# Substitutions in a nanobody against the dnj-2 J domain

The target was the J domain of DnaJ homolog dnj-2 from Caenorhabditis elegans.

Target sequence: NCYDVLEVNREEFDKQKLAKAYRALARKHHPDRVKNKEEKLLAEERFRVIATAYETLKDDEAKTNYDYYL

Starting nanobody, numbered sequentially rather than by an antibody scheme: EVQLLESGGGLVQPGGSLRLSCAASGFTFDDYSMSWVRQAPGKGPEWVSGIYALVDITYYARSVKGRFTISRDNSKNTLYLQMNSLRAEDTAVYYCARVQHYVIGGQQIERILYRGQGTLVTVSS

Here is the predicted structure of the unmutated complex.
């Protein structure tokens, strides 16, 4: 789920902690650090999952809808 | 009020280059993911390139990868698309878009929230 992807606590949700976690994951998993073509494609997809999780939880309306079905 | 204004389109020969700009206002620019979308005559919209919120990570459609470069200057609230090695197939109206990525029903979705009026790029001999 999005909370697991971002390694943040659902019960102690805080947007500033969310942004901090996202930036840390972006630094750690940046696709440009990978030179191998196949590994770079996997890194790009992994980051797409991370970014999508961030944007889902950052937006109040999207988060409300996400949490309702979680 | 969110406003997006594209510029830099024009007529260029095949193999040529253009740089598109998009001036953004009405929102905290670096907090949002941005994309370029294009629409060629007689075709539906085609996603071209994106840059994620808060970070410098970019992504491209296969048809433009290696030829186009998206970038942003957060100090100027401006999104760019550098287009090199242009082809006739790149002829389209190019739109700057503020986008939202989200998960719905276990699916990852990109939705266009705001789009500018577009700038025309014509690649012709």
């Amino acid at each position: 789920n999005c909370y697991d992807v971002l390694e943040v606590n659902r019960e102690e949700f805080d947007k500033q902690k969310l942004a901090k976690a996202y930036r840390a994951l972006a630094r750690k998993h940046h696709p440009d650090r990978v030179k191998n073509k196949e590994e770079k494609l996997l890194a790009e997809e992994r980051f797409r999952v991370i970014a999508t999780a961030y944007e889902t939880l950052k937006d109040d309306e999207a988060k409300t809808n996400y949490d309702y079905y979680l | 009020e969110v406003q997006l204004l594209e510029s830099g389109g024009g007529l260029v020969q095949p193999g040529g280059s253009l740089r598109l700009s998009c001036a953004a206002s009405g929102f905290t620019f670096d907090d949002y993911s941005m994309s370029w979308v294009r629409q060629a005559p007689g075709k539906g919209p085609e996603w071209v390139s994106g840059i994620y919120a808060l970070v410098d990570i970019t992504y491209y459609a296969r048809s433009v990868k290696g030829r186009f470069t998206i970038s942003r200057d957060n100090s100027k609230n401006t999104l760019y698309l550098q287009m090199n090695s242009l082809r006739a197939e790149d002829t389209a109206v190019y739109y700057c878009a503020r986008v939202q990525h989200y998960v719905i029903g276990g699916q990852q979705i990109e939705r266009i929230l705001y789009r500018g009026q577009g700038t025309l790029v014509t690649v012709s001999s």

All structures and binding effects here, however plausible, were computed rather than measured.

## Trial 1: Ala53Pro + Gln108Pro

Ala53Pro + Gln108Pro was predicted to be detrimental to binding relative to the starting design. In CDR2, Pro53 kept the backbone hydrogen bond to target Tyr22 and added contact with target Tyr54 and Glu55. In CDR3, Pro108 gave up glutamine's hold on target Arg48, Val49 and Thr52, which probably outweighed that gain.

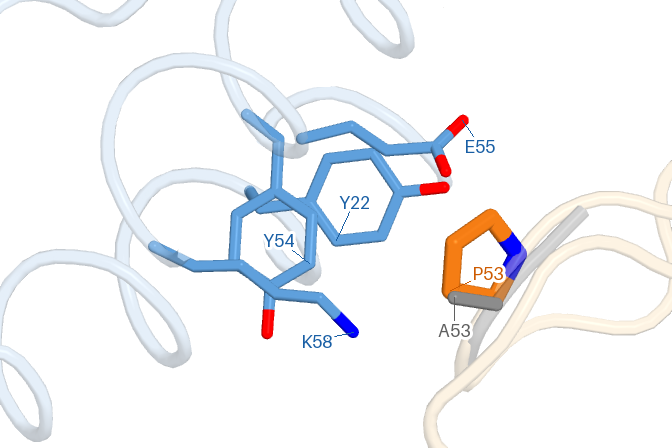
Ala53Pro, with the old side chain gray, the new one orange, and target Tyr22, Tyr54, Glu55 and Lys58 blue. Only one of the repeated predictions is pictured each time, with dashes for its possible hydrogen bonds; a bond that most other predictions lack is treated as absent in the text.

## Trial 2: Tyr32Gln + Ser33Asn + Val103Asn

The predicted affinity with Tyr32Gln + Ser33Asn + Val103Asn fell far below that of the start, still the current lead. Asn33 preserved a hydrogen bond to target Glu55, but Asn103 lost valine's packing against target Cys2 and Tyr66 and its backbone bond to target Thr56. That patch may need a nonpolar partner.

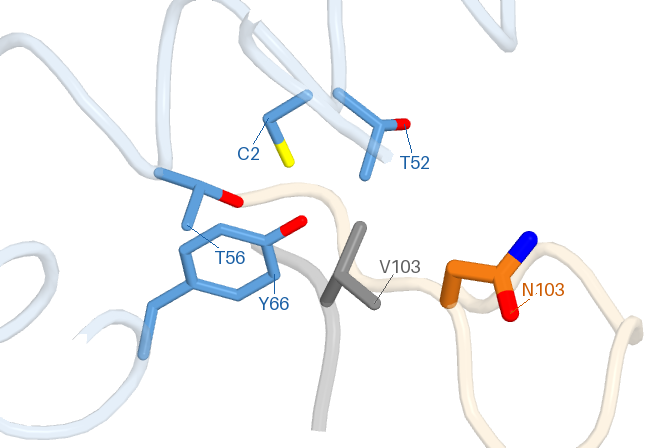
Val103Asn with target Cys2, Thr52, Thr56 and Tyr66.

## Trial 3: Tyr52Asn + Val99Lys + His101Asn

Tyr52Asn + Val99Lys + His101Asn sharply lowered modelled affinity. Binder Tyr52 had rested against target Phe47 and Ala51, and binder His101 against target Thr52 and Glu55. Removing both rings may have stripped the interface, but the variant could not be placed reliably.

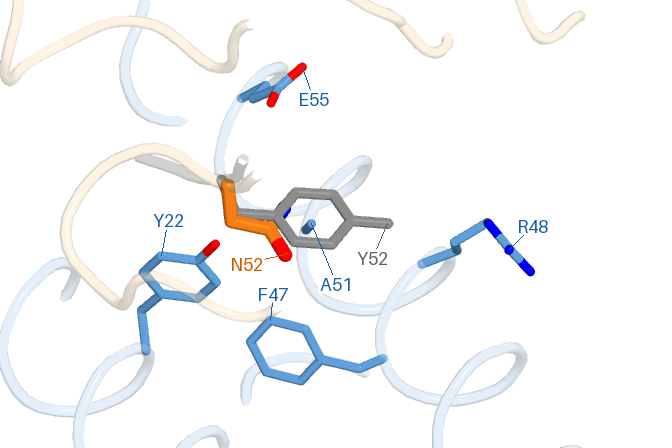
Tyr52Asn with target Phe47, Arg48 and Ala51.

## Trial 4: His101Ser

His101Ser was expected to be slightly detrimental to binding. Serine hydrogen-bonded to target Thr52 and kept the backbone bond to target Glu55, but lost histidine's side-chain interactions with that glutamate. A new salt bridge from binder Glu110 to target Arg48 may have softened the loss.

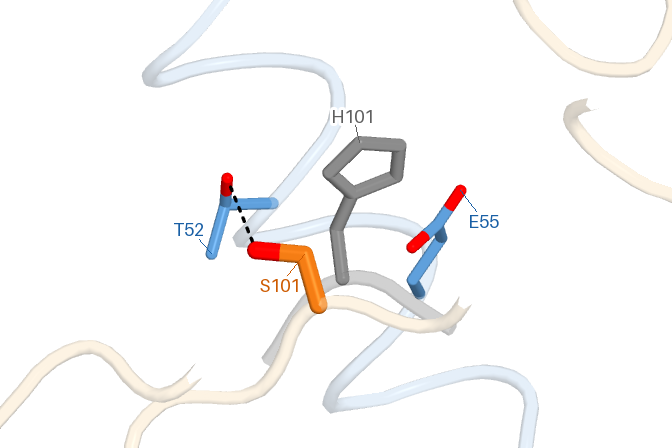
His101Ser with target Thr52 and Glu55.

## Trial 5: Asp31Glu

The computed affinity with Asp31Glu roughly equalled the current lead's, and the substitution was not kept. Both CDR1 residues bonded to target Lys58 through the backbone, so side-chain length plausibly mattered little.

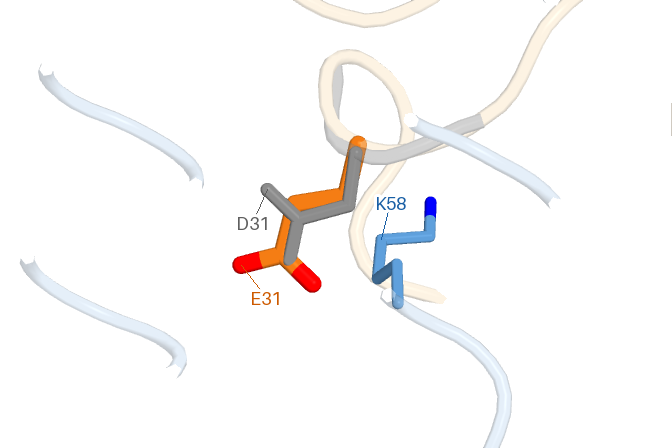
Asp31Glu with target Lys58.

## Trial 6: Ser33Arg + Leu54Met + Gln108Leu

Ser33Arg + Leu54Met + Gln108Leu left predicted affinity about unchanged and was set aside. Arg33 turned a hydrogen bond with target Glu55 into a salt bridge, and Met54 covered target Tyr22 and Tyr54 as leucine had. Leu108, however, only grazed target Thr52. Gains and losses may have cancelled.

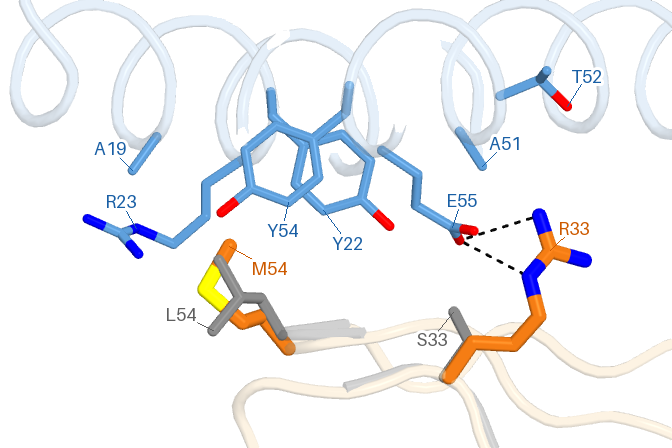
Leu54Met and Ser33Arg with target Tyr22, Tyr54 and Glu55.

## Trial 7: Ile104Tyr + Gln108Met

Ile104Tyr + Gln108Met was predicted to benefit binding and became the current lead. Tyr104 reached target Asn65, whereas isoleucine had made no lasting contact. Met108 gave up the hydrogen bond to target Thr52 but still lay across target Arg48, Val49 and Thr52, a surface that may suit a flexible, nonpolar chain. Neither substitution was tested alone.

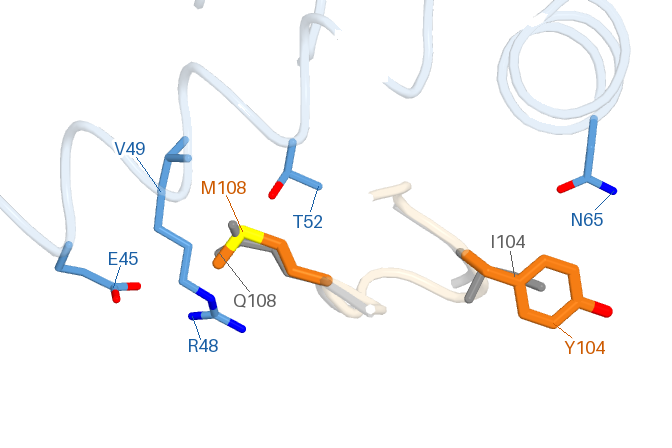
Gln108Met and Ile104Tyr with target Arg48, Val49, Thr52 and Asn65.

## Trial 8: Ala53Pro

The modelled affinity with Ala53Pro about matched the current lead's, so alanine stayed. Proline again added contact with target Tyr54 and Glu55, but binder His101 lost its backbone bond to that glutamate, possibly an even trade.

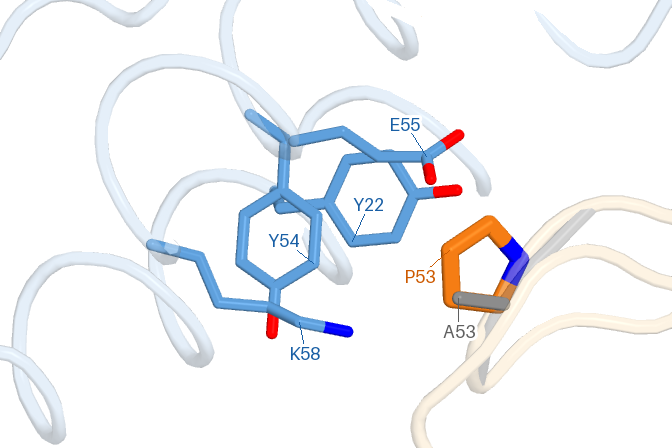
Ala53Pro with target Tyr22, Tyr54, Glu55 and Lys58.

## Trial 9: Gln100Arg + His101Phe

Gln100Arg + His101Phe lowered predicted affinity. Arg100 exchanged a hydrogen bond and packing with target Asp59 for a salt bridge. Phe101 still met target Thr52 and Glu55, but its ring could not supply histidine's hydrogen bond to the glutamate. Serine had lacked that bond too, suggesting that it mattered.

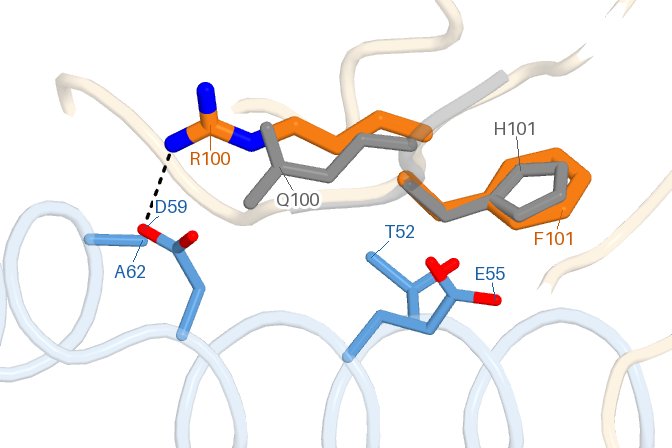
His101Phe and Gln100Arg with target Thr52, Glu55 and Asp59.

## Trial 10: Ile57Leu + His101Tyr + Met108Phe

Ile57Leu + His101Tyr + Met108Phe was expected to be highly detrimental to binding. Leu57 lost isoleucine's contact with target Ala26, and Tyr101 held target Glu55 only through the backbone. Phe108 retained methionine's partners. Poorer fit at binder positions 57 and 101 was plausible, though the effects could not be separated.

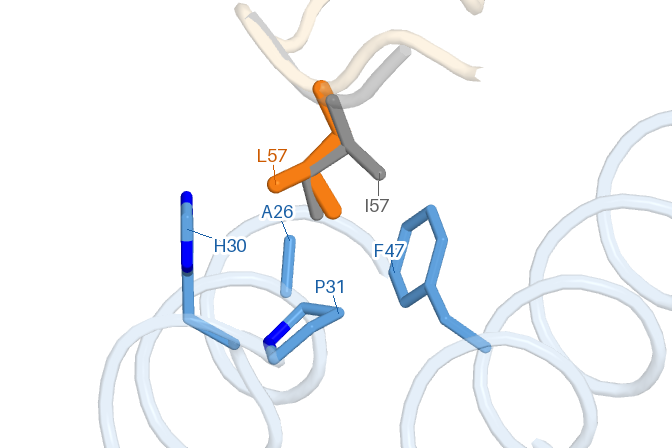
Ile57Leu with target Ala26, His30, Pro31 and Phe47.

## Trial 11: Tyr52Met + Ile57Phe + Val99Arg

The computed affinity with Tyr52Met + Ile57Phe + Val99Arg trailed the current lead's by a wide margin. No dependable binding geometry emerged to explain it. Binder Tyr52 and Ile57 had both leaned on target Phe47, so reshaping them together may have spoiled that fit. As in trial 3, binder position 99 also gained a long, charged chain.

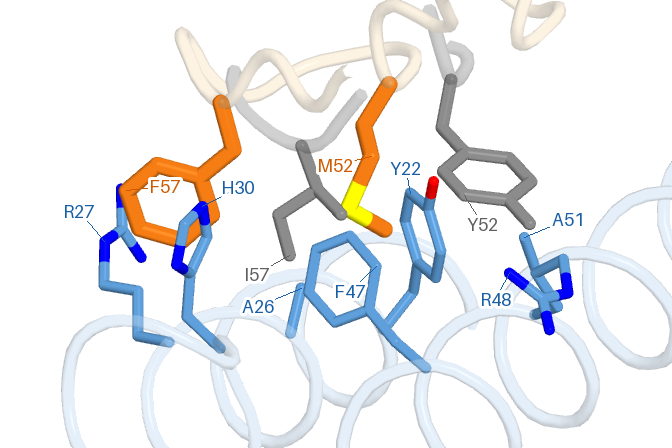
Ile57Phe and Tyr52Met with target Ala26, His30, Phe47 and Ala51.

## Trial 12: Tyr32Leu + Ile57Arg + Tyr102Thr

Tyr32Leu + Ile57Arg + Tyr102Thr greatly reduced modelled affinity. Arg57 lost target Ala26 and His30 while bringing a probably unwelcome charge to nonpolar target Pro31 and Phe47. The smaller Thr102 only skimmed target Thr56, where tyrosine had rested, and the salt bridge from binder Lys65 to target Glu44 disappeared.

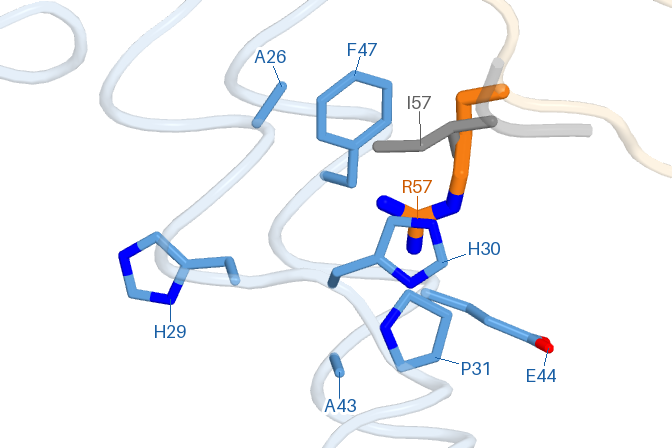
Ile57Arg with target Ala26, His30, Pro31 and Phe47.

## Trial 13: Val55Thr

Val55Thr was predicted to be beneficial and joined the current lead. Threonine resembles valine in shape, with a hydroxyl replacing a methyl. It stayed against target Tyr22 and Phe47 and lost target Ala26, so the contacts did not explain the gain.

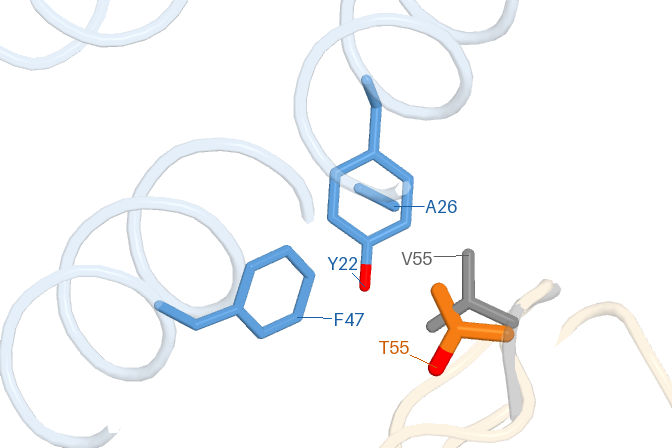
Val55Thr with target Tyr22, Ala26 and Phe47.

## Trial 14: Leu54Tyr + Ile57Lys + Tyr104Ile

The expected affinity with Leu54Tyr + Ile57Lys + Tyr104Ile lagged far behind the current lead's. The complex was too uncertain to read new contacts. The changes enlarged the residue facing target Tyr22 and Tyr54, put a charge at binder position 57 again, and removed the ring that had reached target Asn65. Any could have contributed.

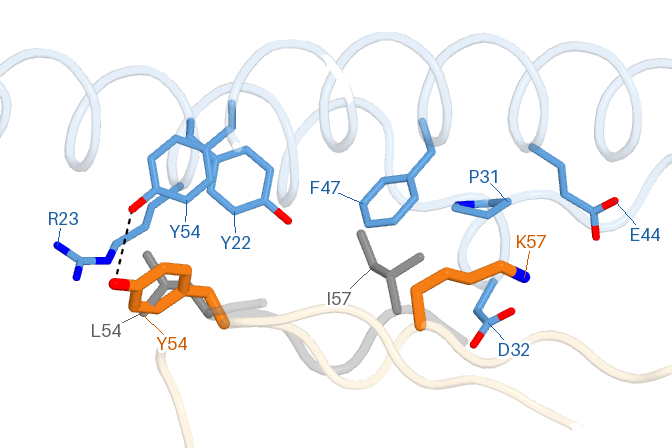
Ile57Lys and Leu54Tyr with target Tyr22, Pro31, Phe47 and Tyr54.

## Trial 15: Ala53Leu + Thr55Trp + Ile57Phe

Ala53Leu + Thr55Trp + Ile57Phe cut predicted affinity steeply. Leu53 and Trp55 touched more of the target, but Phe57 shifted from target Ala26 and His30 toward target Glu44 and Arg48. Binder Tyr52, Asp56 and Lys65 lost their respective links to target Phe47, His30 and Glu44. The added bulk seemed to displace existing interactions.

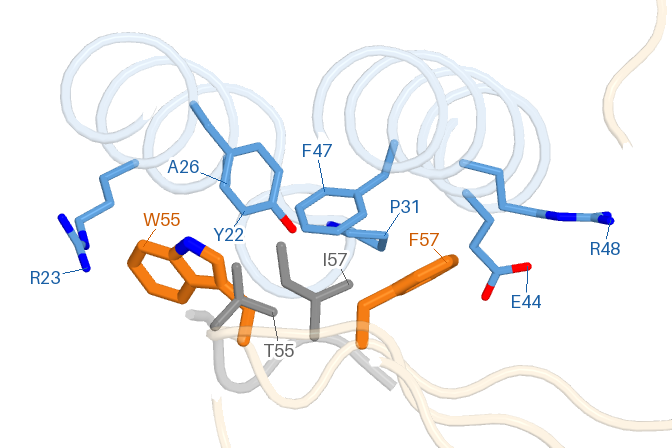
Ile57Phe and Thr55Trp with target Tyr22, Arg23, Glu44 and Phe47.

## Trial 16: Phe29Ile + Ala53Pro + Gly105Arg

Phe29Ile + Ala53Pro + Gly105Arg was modelled as slightly beneficial for binding, and all three were carried forward. Arg105 reached target Tyr69, which glycine had not, and binder Tyr104 joined it. Pro53 nestled against target Tyr22, Tyr54 and Glu55, while position 29 stayed off the interface. Since Ala53Pro alone had been neutral earlier, the new CDR3 contacts were a plausible but unproven cause.

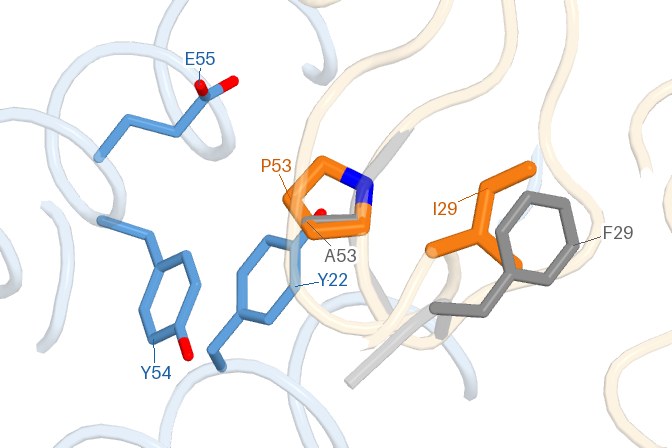
Ala53Pro and Phe29Ile with target Tyr22, Tyr54 and Glu55.

## Trial 17: Arg105Gly + Met108Pro

The predicted affinity with Arg105Gly + Met108Pro trailed the current lead's. Binder positions 104 and 105 both let go of target Tyr69, and Pro108 merely brushed target Arg48 where methionine had spanned the helix surface. As in trial 1, proline probably lacked the reach or flexibility needed here.

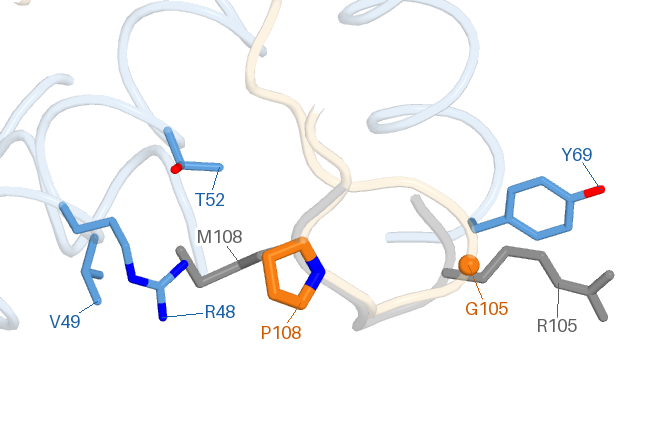
Met108Pro and Arg105Gly with target Arg48, Val49, Thr52 and Tyr69.

## Trial 18: Tyr32Gln + Thr55Phe

Tyr32Gln + Thr55Phe lowered computed affinity substantially. Phe55 left target Tyr22 for target Arg23 and Arg27, and neighbouring binder Pro53, Asp56 and Ile57 each lost contact, suggesting crowding. Position 32 remained marginal to the interface, yet every trial replacing its tyrosine fared much worse, so it could have shared the blame.

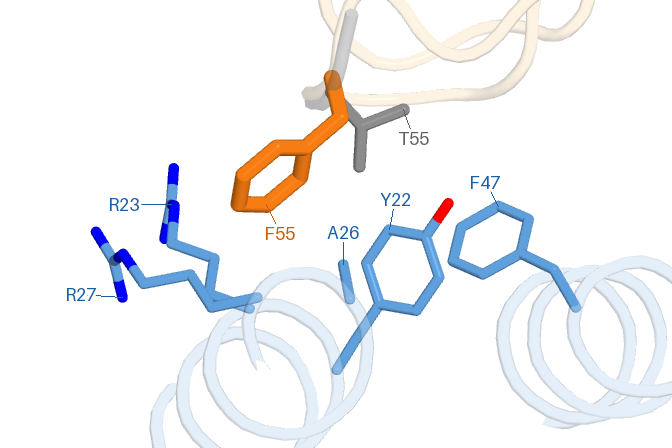
Thr55Phe with target Tyr22, Arg23, Ala26 and Arg27.

## Trial 19: Thr55Val

Thr55Val was predicted to be about neutral for binding, so threonine stayed. Valine regained target Phe47, while binder Pro53 lost packing against target Tyr22 and binder Asp56 lost its hydrogen bond to target His30. Threonine's earlier advantage may therefore have depended on the surrounding sequence.

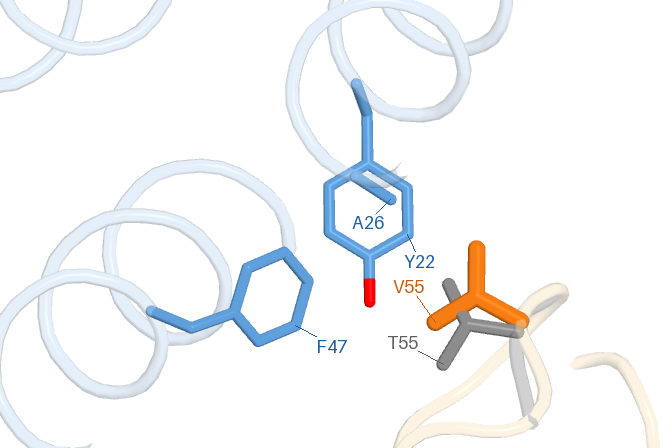
Thr55Val with target Tyr22, Ala26 and Phe47.

## The resulting design

The best design came from trial 16 and carried Phe29Ile + Ala53Pro + Val55Thr + Ile104Tyr + Gly105Arg + Gln108Met. It was predicted to bind far better than the start, with a confidently modelled interface.

Final sequence: EVQLLESGGGLVQPGGSLRLSCAASGFTIDDYSMSWVRQAPGKGPEWVSGIYPLTDITYYARSVKGRFTISRDNSKNTLYLQMNSLRAEDTAVYYCARVQHYVYRGQMIERILYRGQGTLVTVSS

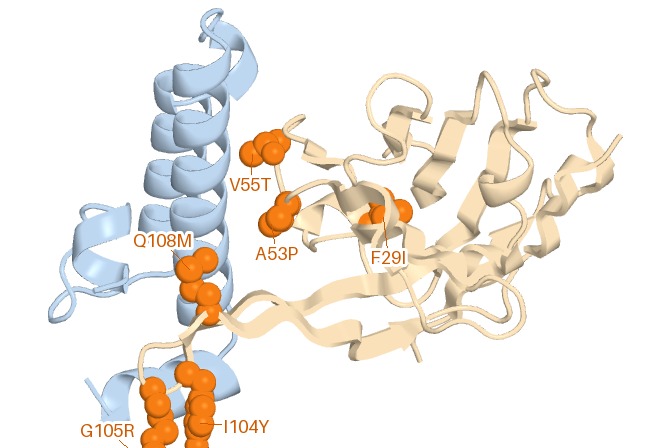
The final complex, with the target pale blue, the binder pale orange, and side chains differing from the start as orange spheres.

## What this target wants from a binder

The predictions favored a closely fitted, largely nonpolar CDR2. Binder Tyr52 and Ile57 shared target Phe47, while binder Leu54 covered target Tyr22 and Tyr54. Compact residues suited the positions between them: alanine or proline at 53, and threonine or valine at 55.

The favored designs also kept polar partners for the target's acids, with binder Ser33 and His101 bonding to target Glu55, and framework Lys65 pairing with target Glu44. In CDR3, they placed nonpolar Val103 against target Cys2 and Tyr66, flexible Met108 across target Arg48, Val49 and Thr52, and the large Tyr104 and Arg105 on the patch formed by target Asn65 and Tyr69.

The predictions argued against aromatic bulk at binder position 55, charge or a different shape at 57, proline at 108, and replacing binder Tyr32, Tyr52 or His101. Except for His101, those warnings rested only on combined substitutions. Overall, the models favored extending CDR3's reach while preserving the snug fit of CDR2.